# Shaping a minibinder for a thiamine phosphate synthase/TenI domain protein

The target is a thiamine phosphate synthase/TenI domain-containing protein from Alphaproteobacteria: MQRRHPVPRLWLMTDERMGEALWRAVRRLPQGGGIVFRHHATPLAERRRLFARLLRLARARGLVLVRAGTVPLYGEMGVHKAEGRHVPALVTWPVHDGLEARRARRAGAHVAFVSPVFATRSHPGSKVLGVSRAQALARVLPMKRIALGGMDAQRFRRLQDFDGWAAIDAWLR

The starting binder has 79 residues: SMTLEELKERAIEILREKGAPDSIINELRRFYERLKEELDRMSPEEREEDAESYQEAFIIYFMLLLMDHEEEMEEAEAQ

Backbone model:
Amino acid sequence: MQRRHPVPRLWLMTDERMGEALWRAVRRLPQGGGIVFRHHATPLAERRRLFARLLRLARARGLVLVRAGTVPLYGEMGVHKAEGRHVPALVTWPVHDGLEARRARRAGAHVAFVSPVFATRSHPGSKVLGVSRAQALARVLPMKRIALGGMDAQRFRRLQDFDGWAAIDAWLR
Amino acid sequence: SMTLEELKERAIEILREKGAPDSIINELRRFYERLKEELDRMSPEEREEDAESYQEAFIIYFMLLLMDHEEEMEEAEAQ
Repeated sequence: MQRRHPVPRLWLMTDERMGEALWRAVRRLPQGGGIVFRHHATPLAERRRLFARLLRLARARGLVLVRAGTVPLYGEMGVHKAEGRHVPALVTWPVHDGLEARRARRAGAHVAFVSPVFATRSHPGSKVLGVSRAQALARVLPMKRIALGGMDAQRFRRLQDFDGWAAIDAWLR
Repeated sequence: SMTLEELKERAIEILREKGAPDSIINELRRFYERLKEELDRMSPEEREEDAESYQEAFIIYFMLLLMDHEEEMEEAEAQ
């Protein structure tokens, strides 16, 4: 497997509600970590400005910066839920159930975000997988398996068959 | 309830009834053997605690393989 950057084990998922706290979260993300830039509701010009700032920080800190959404952003190192004929160097994929696990495998994804493992404020009322089902999904995935949803380092220690974890809120503490 | 081995035997029967090639059936067997090897390294208490998760993983993987086979059959009929 040839990659320009190692596949990160620790991930920040961005969210517009973070506001300026986004920058503290980036500082707390360890070297070699990954960022999925989501900000889907942000207009394109602002998305480009935020991503350019993130890119400078990512280069300075050795972070991997992945773009969500359909419009390419300059300097992106990977694509979240990439579709189409040409696959970028790094593809990440969301996995909530067996059907998405199948899609991640067929897409050749390098990272699967298995979610939501635990309850979160971001998606109140959503069904959570829990430890048992999250581990079952991880066991069928052949790529890096990253736990997401109510995650922190302590909760990650309770999981088997995961290579790392991702969060929004845990990076703000 | 069914053991992991009984689930495997039943899943192979279903794949054969659906006309799945040996390559798919052997893939399911290899996955079963990996799960069994992991379980065999556990204490009896750990096995009991994790049994449902392992059975669930097997069922998910079986369904993935069945869906792949059925899609291949649909594509072949369209030729």

The site is mostly helical and rich in arginine. One stretch of the target presents R102, R105 and R106. Another presents S132, R133 and R139 alongside the nonpolar A136, L137 and V140. The binder meets them mainly with helix 3, helped by helix 2.

Every structure and every effect on binding here comes from computation, not experiment. Each trial makes swaps in the best binder so far, the incumbent.

## Trial 1: I60K+Y61G

Which is predicted to bind more tightly, I60K+Y61G or the starting design? The starting design, by far. Its I60 rests against target A136, L137 and V140, and its Y61 against V140. The variant cannot be placed reliably. Putting a charge on this nonpolar patch and removing an aromatic ring could each be costly.

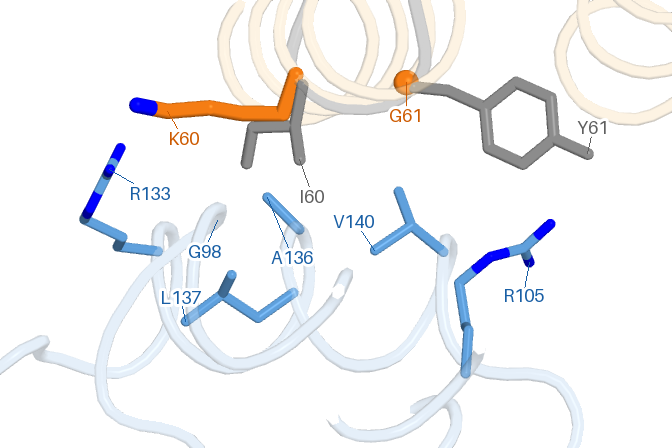
I60K+Y61G overlaid on the earlier pose near target A136, L137 and V140, with old side chains gray, new ones orange and target residues blue. In every panel, a dashed line is a polar contact in that particular model; a bond that most other predictions lack is treated as absent in the text.

## Trial 2: I60M+E71Q

Is predicted binding stronger or weaker with I60M+E71Q? Much weaker. Binder E71, on helix 3, forms salt bridges with target R102 and R106, which neutral glutamine cannot do. Methionine is nonpolar but more flexible than isoleucine. No dependable pose emerges, and either swap may be responsible.

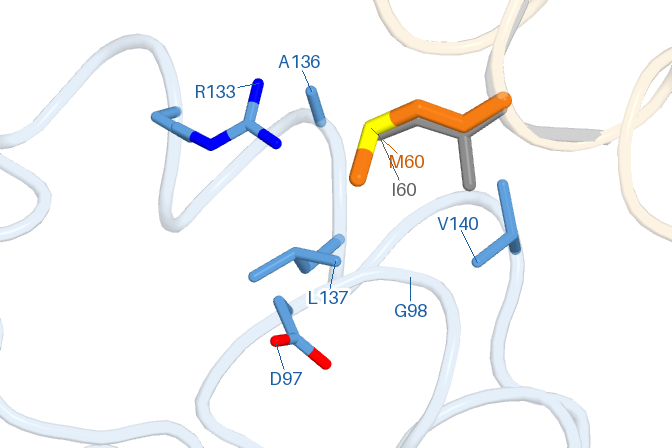
I60M overlaid on the earlier pose near target A136, L137 and V140.

## Trial 3: F31E+S53H

Is modelled binding gained or reduced with F31E+S53H? Greatly reduced. Binder F31, on helix 2, lies against target R139 and V140, while S53, on helix 3, hydrogen-bonds to R139 and the S132 backbone. The variant's placement is uncertain. Glutamate may be a poor neighbour for V140, and histidine may crowd a space suited to serine.

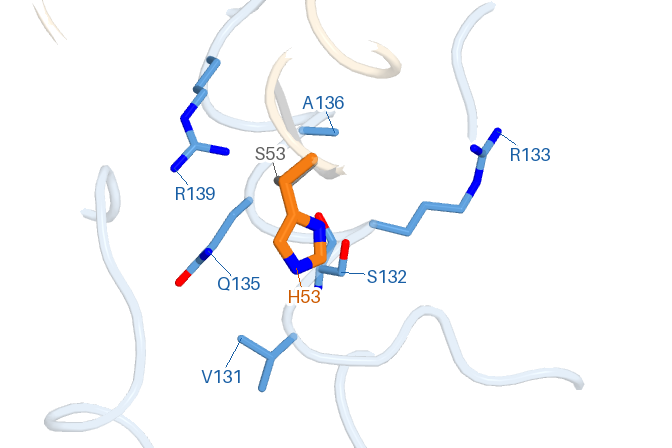
S53H overlaid on the earlier pose near target S132, A136 and R139.

## Trial 4: E52G+A57S

Compare E52G+A57S with the incumbent: which is expected to bind more tightly? The variant, so both swaps carry forward. On helix 3, A57 only touches target A136 and R139, whereas S57 hydrogen-bonds to the A136 backbone and to R139. Binder S53 gains a backbone hydrogen bond to R139, though M67 loses contact with target L99. Position 52 has no lasting contact either way, so the new hydroxyl is a plausible cause, but it is not tested alone.

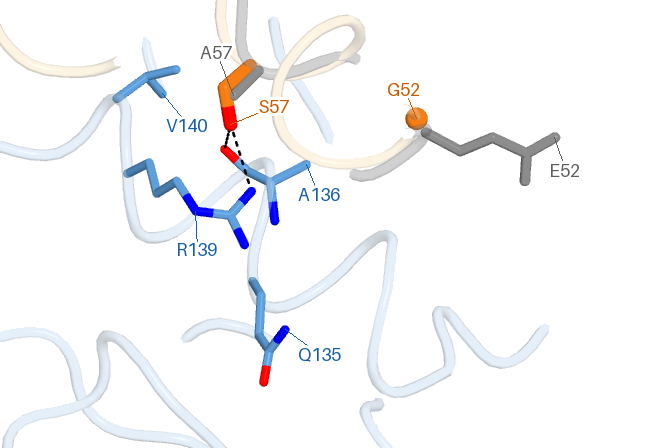
E52G+A57S with target Q135, A136, R139 and V140.

## Trial 5: R16K+L35R

Stronger or weaker: which describes the computed binding of R16K+L35R? Stronger, and this variant becomes the incumbent. On helix 2, L35 only grazes target R139, while R35 settles against it. Arginines can stack despite their like charges, which may help here. Position 16, on helix 1, makes no steady contact before or after, though an indirect contribution remains possible.

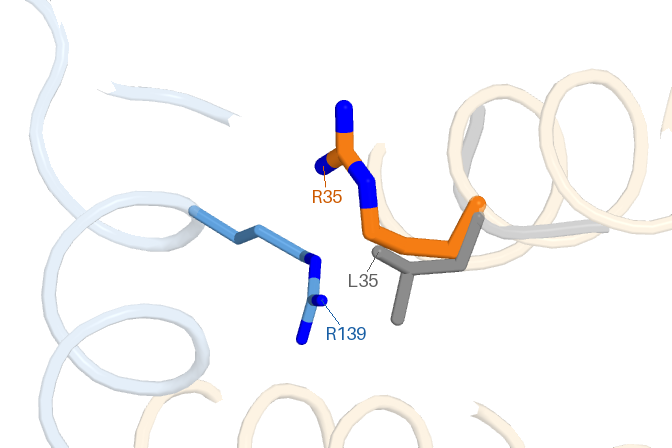
L35R beside target R139.

## Trial 6: E27Q+S57T

Does E27Q+S57T raise or lower predicted binding? It lowers it. Position 27, on helix 2, loses a faint contact with target R105. T57 keeps serine's hydrogen bonds, but binder F31 and R35 lose their packing against target R139, and Y61 against V140. Threonine's extra methyl may nudge the surfaces apart, although the lost charge at 27 could also matter.

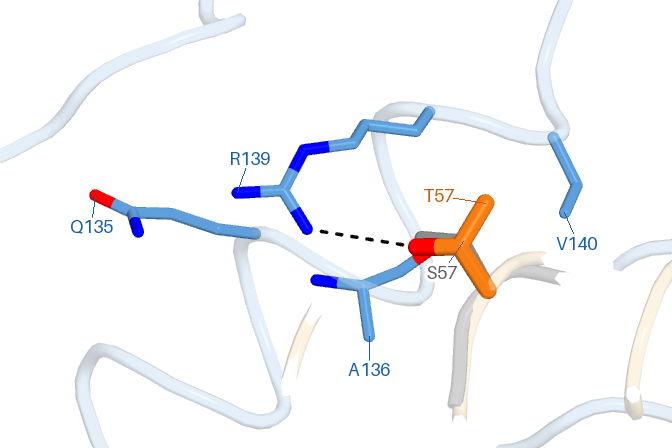
S57T with target A136, R139 and V140.

## Trial 7: F31M+L64Q

Which holds the target more tightly in the model, F31M+L64Q or the incumbent? The incumbent, by a wide margin. M31 loses the ring's contacts with target R139 and V140, while Q64, on helix 3, still touches R102 as leucine does. Binder R35 trades packing on R139 for a hydrogen bond to its backbone. The missing ring is a likely cost, perhaps compounded by polarity at 64.

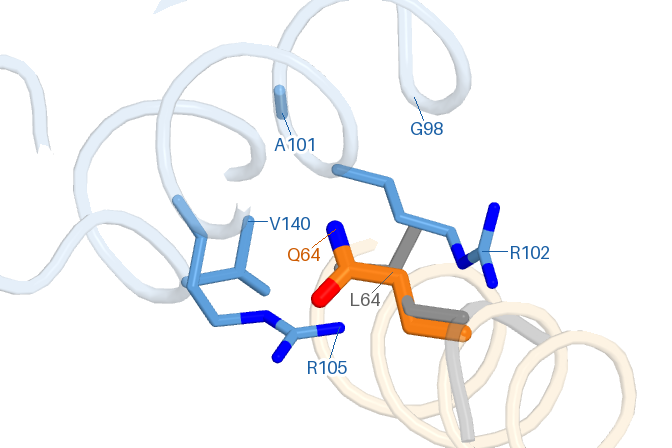
L64Q with target A101, R102, R105 and V140.

## Trial 8: I60L+L64E

Is I60L+L64E expected to bind more strongly or more weakly? Far more weakly. In the incumbent, I60 contacts target V140 and L64 contacts R102. The variant has no trustworthy pose to explain the loss. Leucine's different branching may fit poorly, or glutamate may be too buried to profit from nearby arginines.

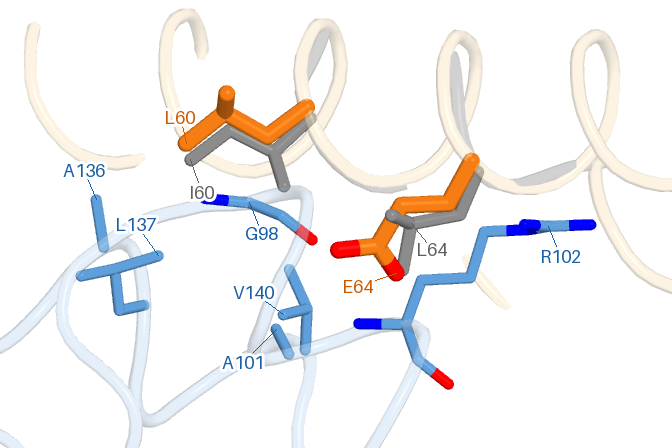
I60L+L64E overlaid on the earlier pose near target R102, L137 and V140.

## Trial 9: S53Q+E71P

Is computed binding gained or reduced with S53Q+E71P? Sharply reduced. Q53 hydrogen-bonds to target Q135 and R139 but gives up the S132 backbone, and binder S57 loses its bond to R139. P71 forfeits the salt bridges to target R102 and R106, and proline may also distort the helix.

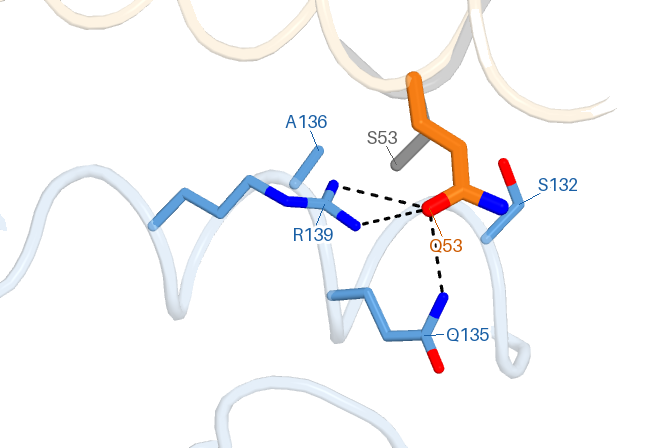
S53Q with target S132, Q135 and R139.

## Trial 10: E56L+L64I

Set E56L+L64I beside the incumbent: which has the tighter predicted binding? The variant, which takes over as incumbent. On helix 3, L56 gives up glutamate's salt bridge to target R133 but still lies against R133 and A136. I64 keeps the R102 contact and also reaches R105. Both swaps may suit the hydrocarbon stems of these arginines, but their shares cannot be separated.

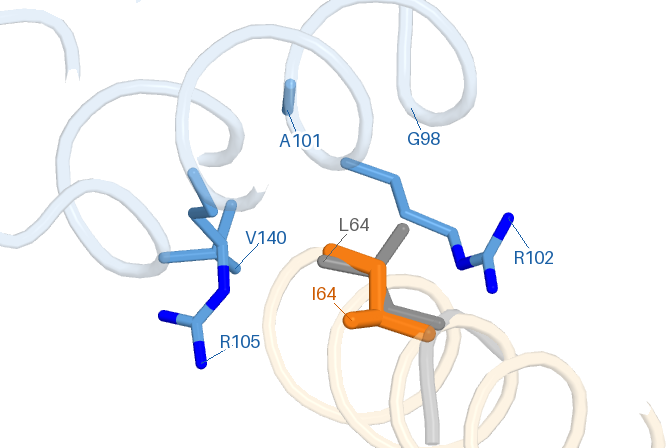
L64I with target R102, R105 and V140.

## Trial 11: F31M+E38D

Does F31M+E38D make modelled binding stronger or weaker? Much weaker. On helix 2, shortening E38 removes a close approach to the like-charged target D161. However, M31 again loses target R139 and V140, and binder S57 loses its hydrogen bonds to A136 and R139. A second large drop involving F31M suggests that the ring matters, without isolating it.

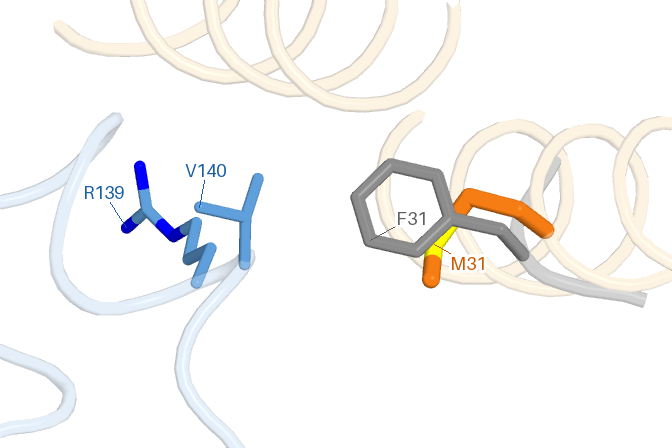
F31M with target R139 and V140.

## Trial 12: S53T+E71P

Is binding predicted to rise or fall with S53T+E71P? To fall steeply. T53 touches target S132, Q135 and A136 but makes none of serine's hydrogen bonds, and binder S57 loses its bond to R139. P71 again gives up R102 and R106. Polar contacts suffer at both ends of the interface, so neither swap takes sole blame.

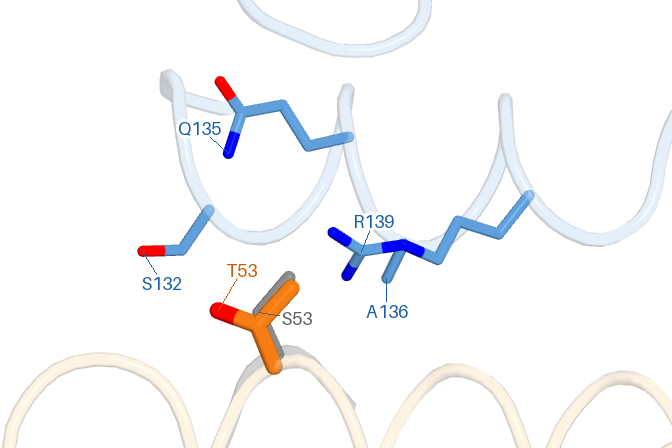
S53T with target S132, Q135, A136 and R139.

## Trial 13: E38G+L56H

Which is computed to bind better, E38G+L56H or the incumbent? The incumbent, by a long way. G38 avoids the like charge of target D161, but glycine may loosen helix 2. H56 keeps leucine's contact with target A136 and loses R133. Binder F31 also slips off R139, and S57 loses its bond to the A136 backbone.

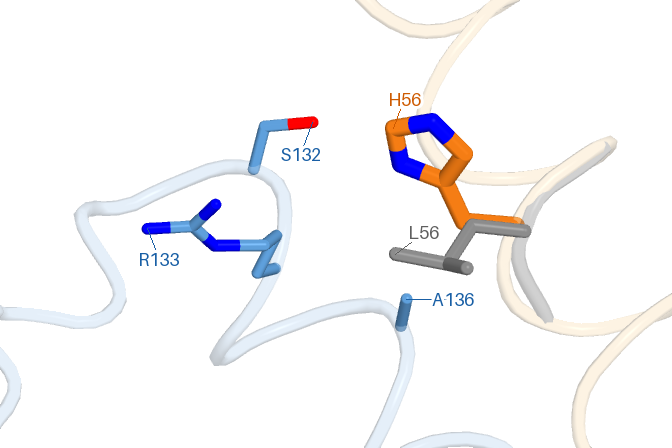
L56H with target S132, R133 and A136.

## Trial 14: Y54F+E71N

Stronger or weaker: what is predicted for Y54F+E71N? Far weaker binding. On helix 3, Y54 rests against target R139, which F54 hardly reaches. Short, neutral N71 only brushes R102 and R106, losing the salt bridges. A new salt bridge from binder D50 to R139 apparently cannot compensate.

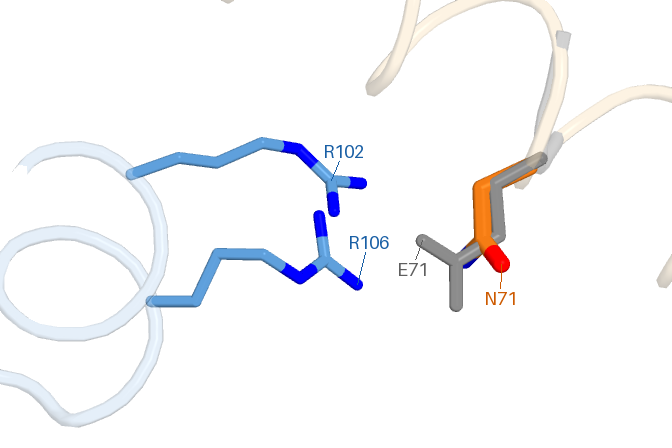
E71N with target R102 and R106.

## Trial 15: I60F+D68E

Is expected binding gained or reduced with I60F+D68E? Reduced. F60 keeps target L137 and adds G98 and A136, but leaves V140. On helix 3, D68 pairs with target R102 and R106, whereas the longer E68 pairs with R105. Binder E75 picks up R106, while F31 loses R139 and M67 loses L99. Preserving charge and nonpolar character seems insufficient when shape changes.

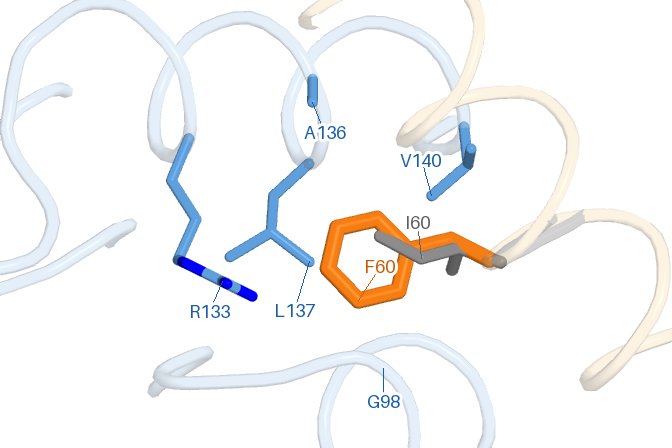
I60F with target G98, A136, L137 and V140.

## What the target wants

The best design overall carries R16K+L35R+E52G+E56L+A57S+L64I and is predicted to bind far better than the start: SMTLEELKERAIEILKEKGAPDSIINELRRFYERRKEELDRMSPEEREEDAGSYQLSFIIYFMILLMDHEEEMEEAEAQ

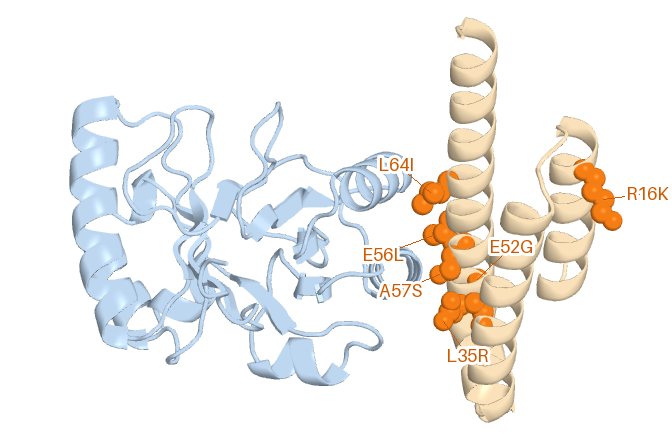
The final complex, with the target pale blue, the binder pale orange and side chains that differ from the start as orange spheres.

The predictions favor a nonpolar centre, with binder F31, I60 and Y61 gathered around target V140. They also favor packing against arginines: L56 on target R133, I64 on R102 and R105, M67 on R102 and nearby L99, and F31 and Y54 on R139.

Among polar contacts, they favor small serines at binder positions 53 and 57, which bond to R139 and the target backbone, and the acids D68 and E71, which pair with R102 and R106. Binder K16, R35 and G52 are retained but have no steady contact in the final model.

Because swaps come in pairs, lessons about single positions are inferences. With that limit, the predictions argue against losing the ring at 31, enlarging either serine, replacing I60, making 64 polar or removing the charge at 71.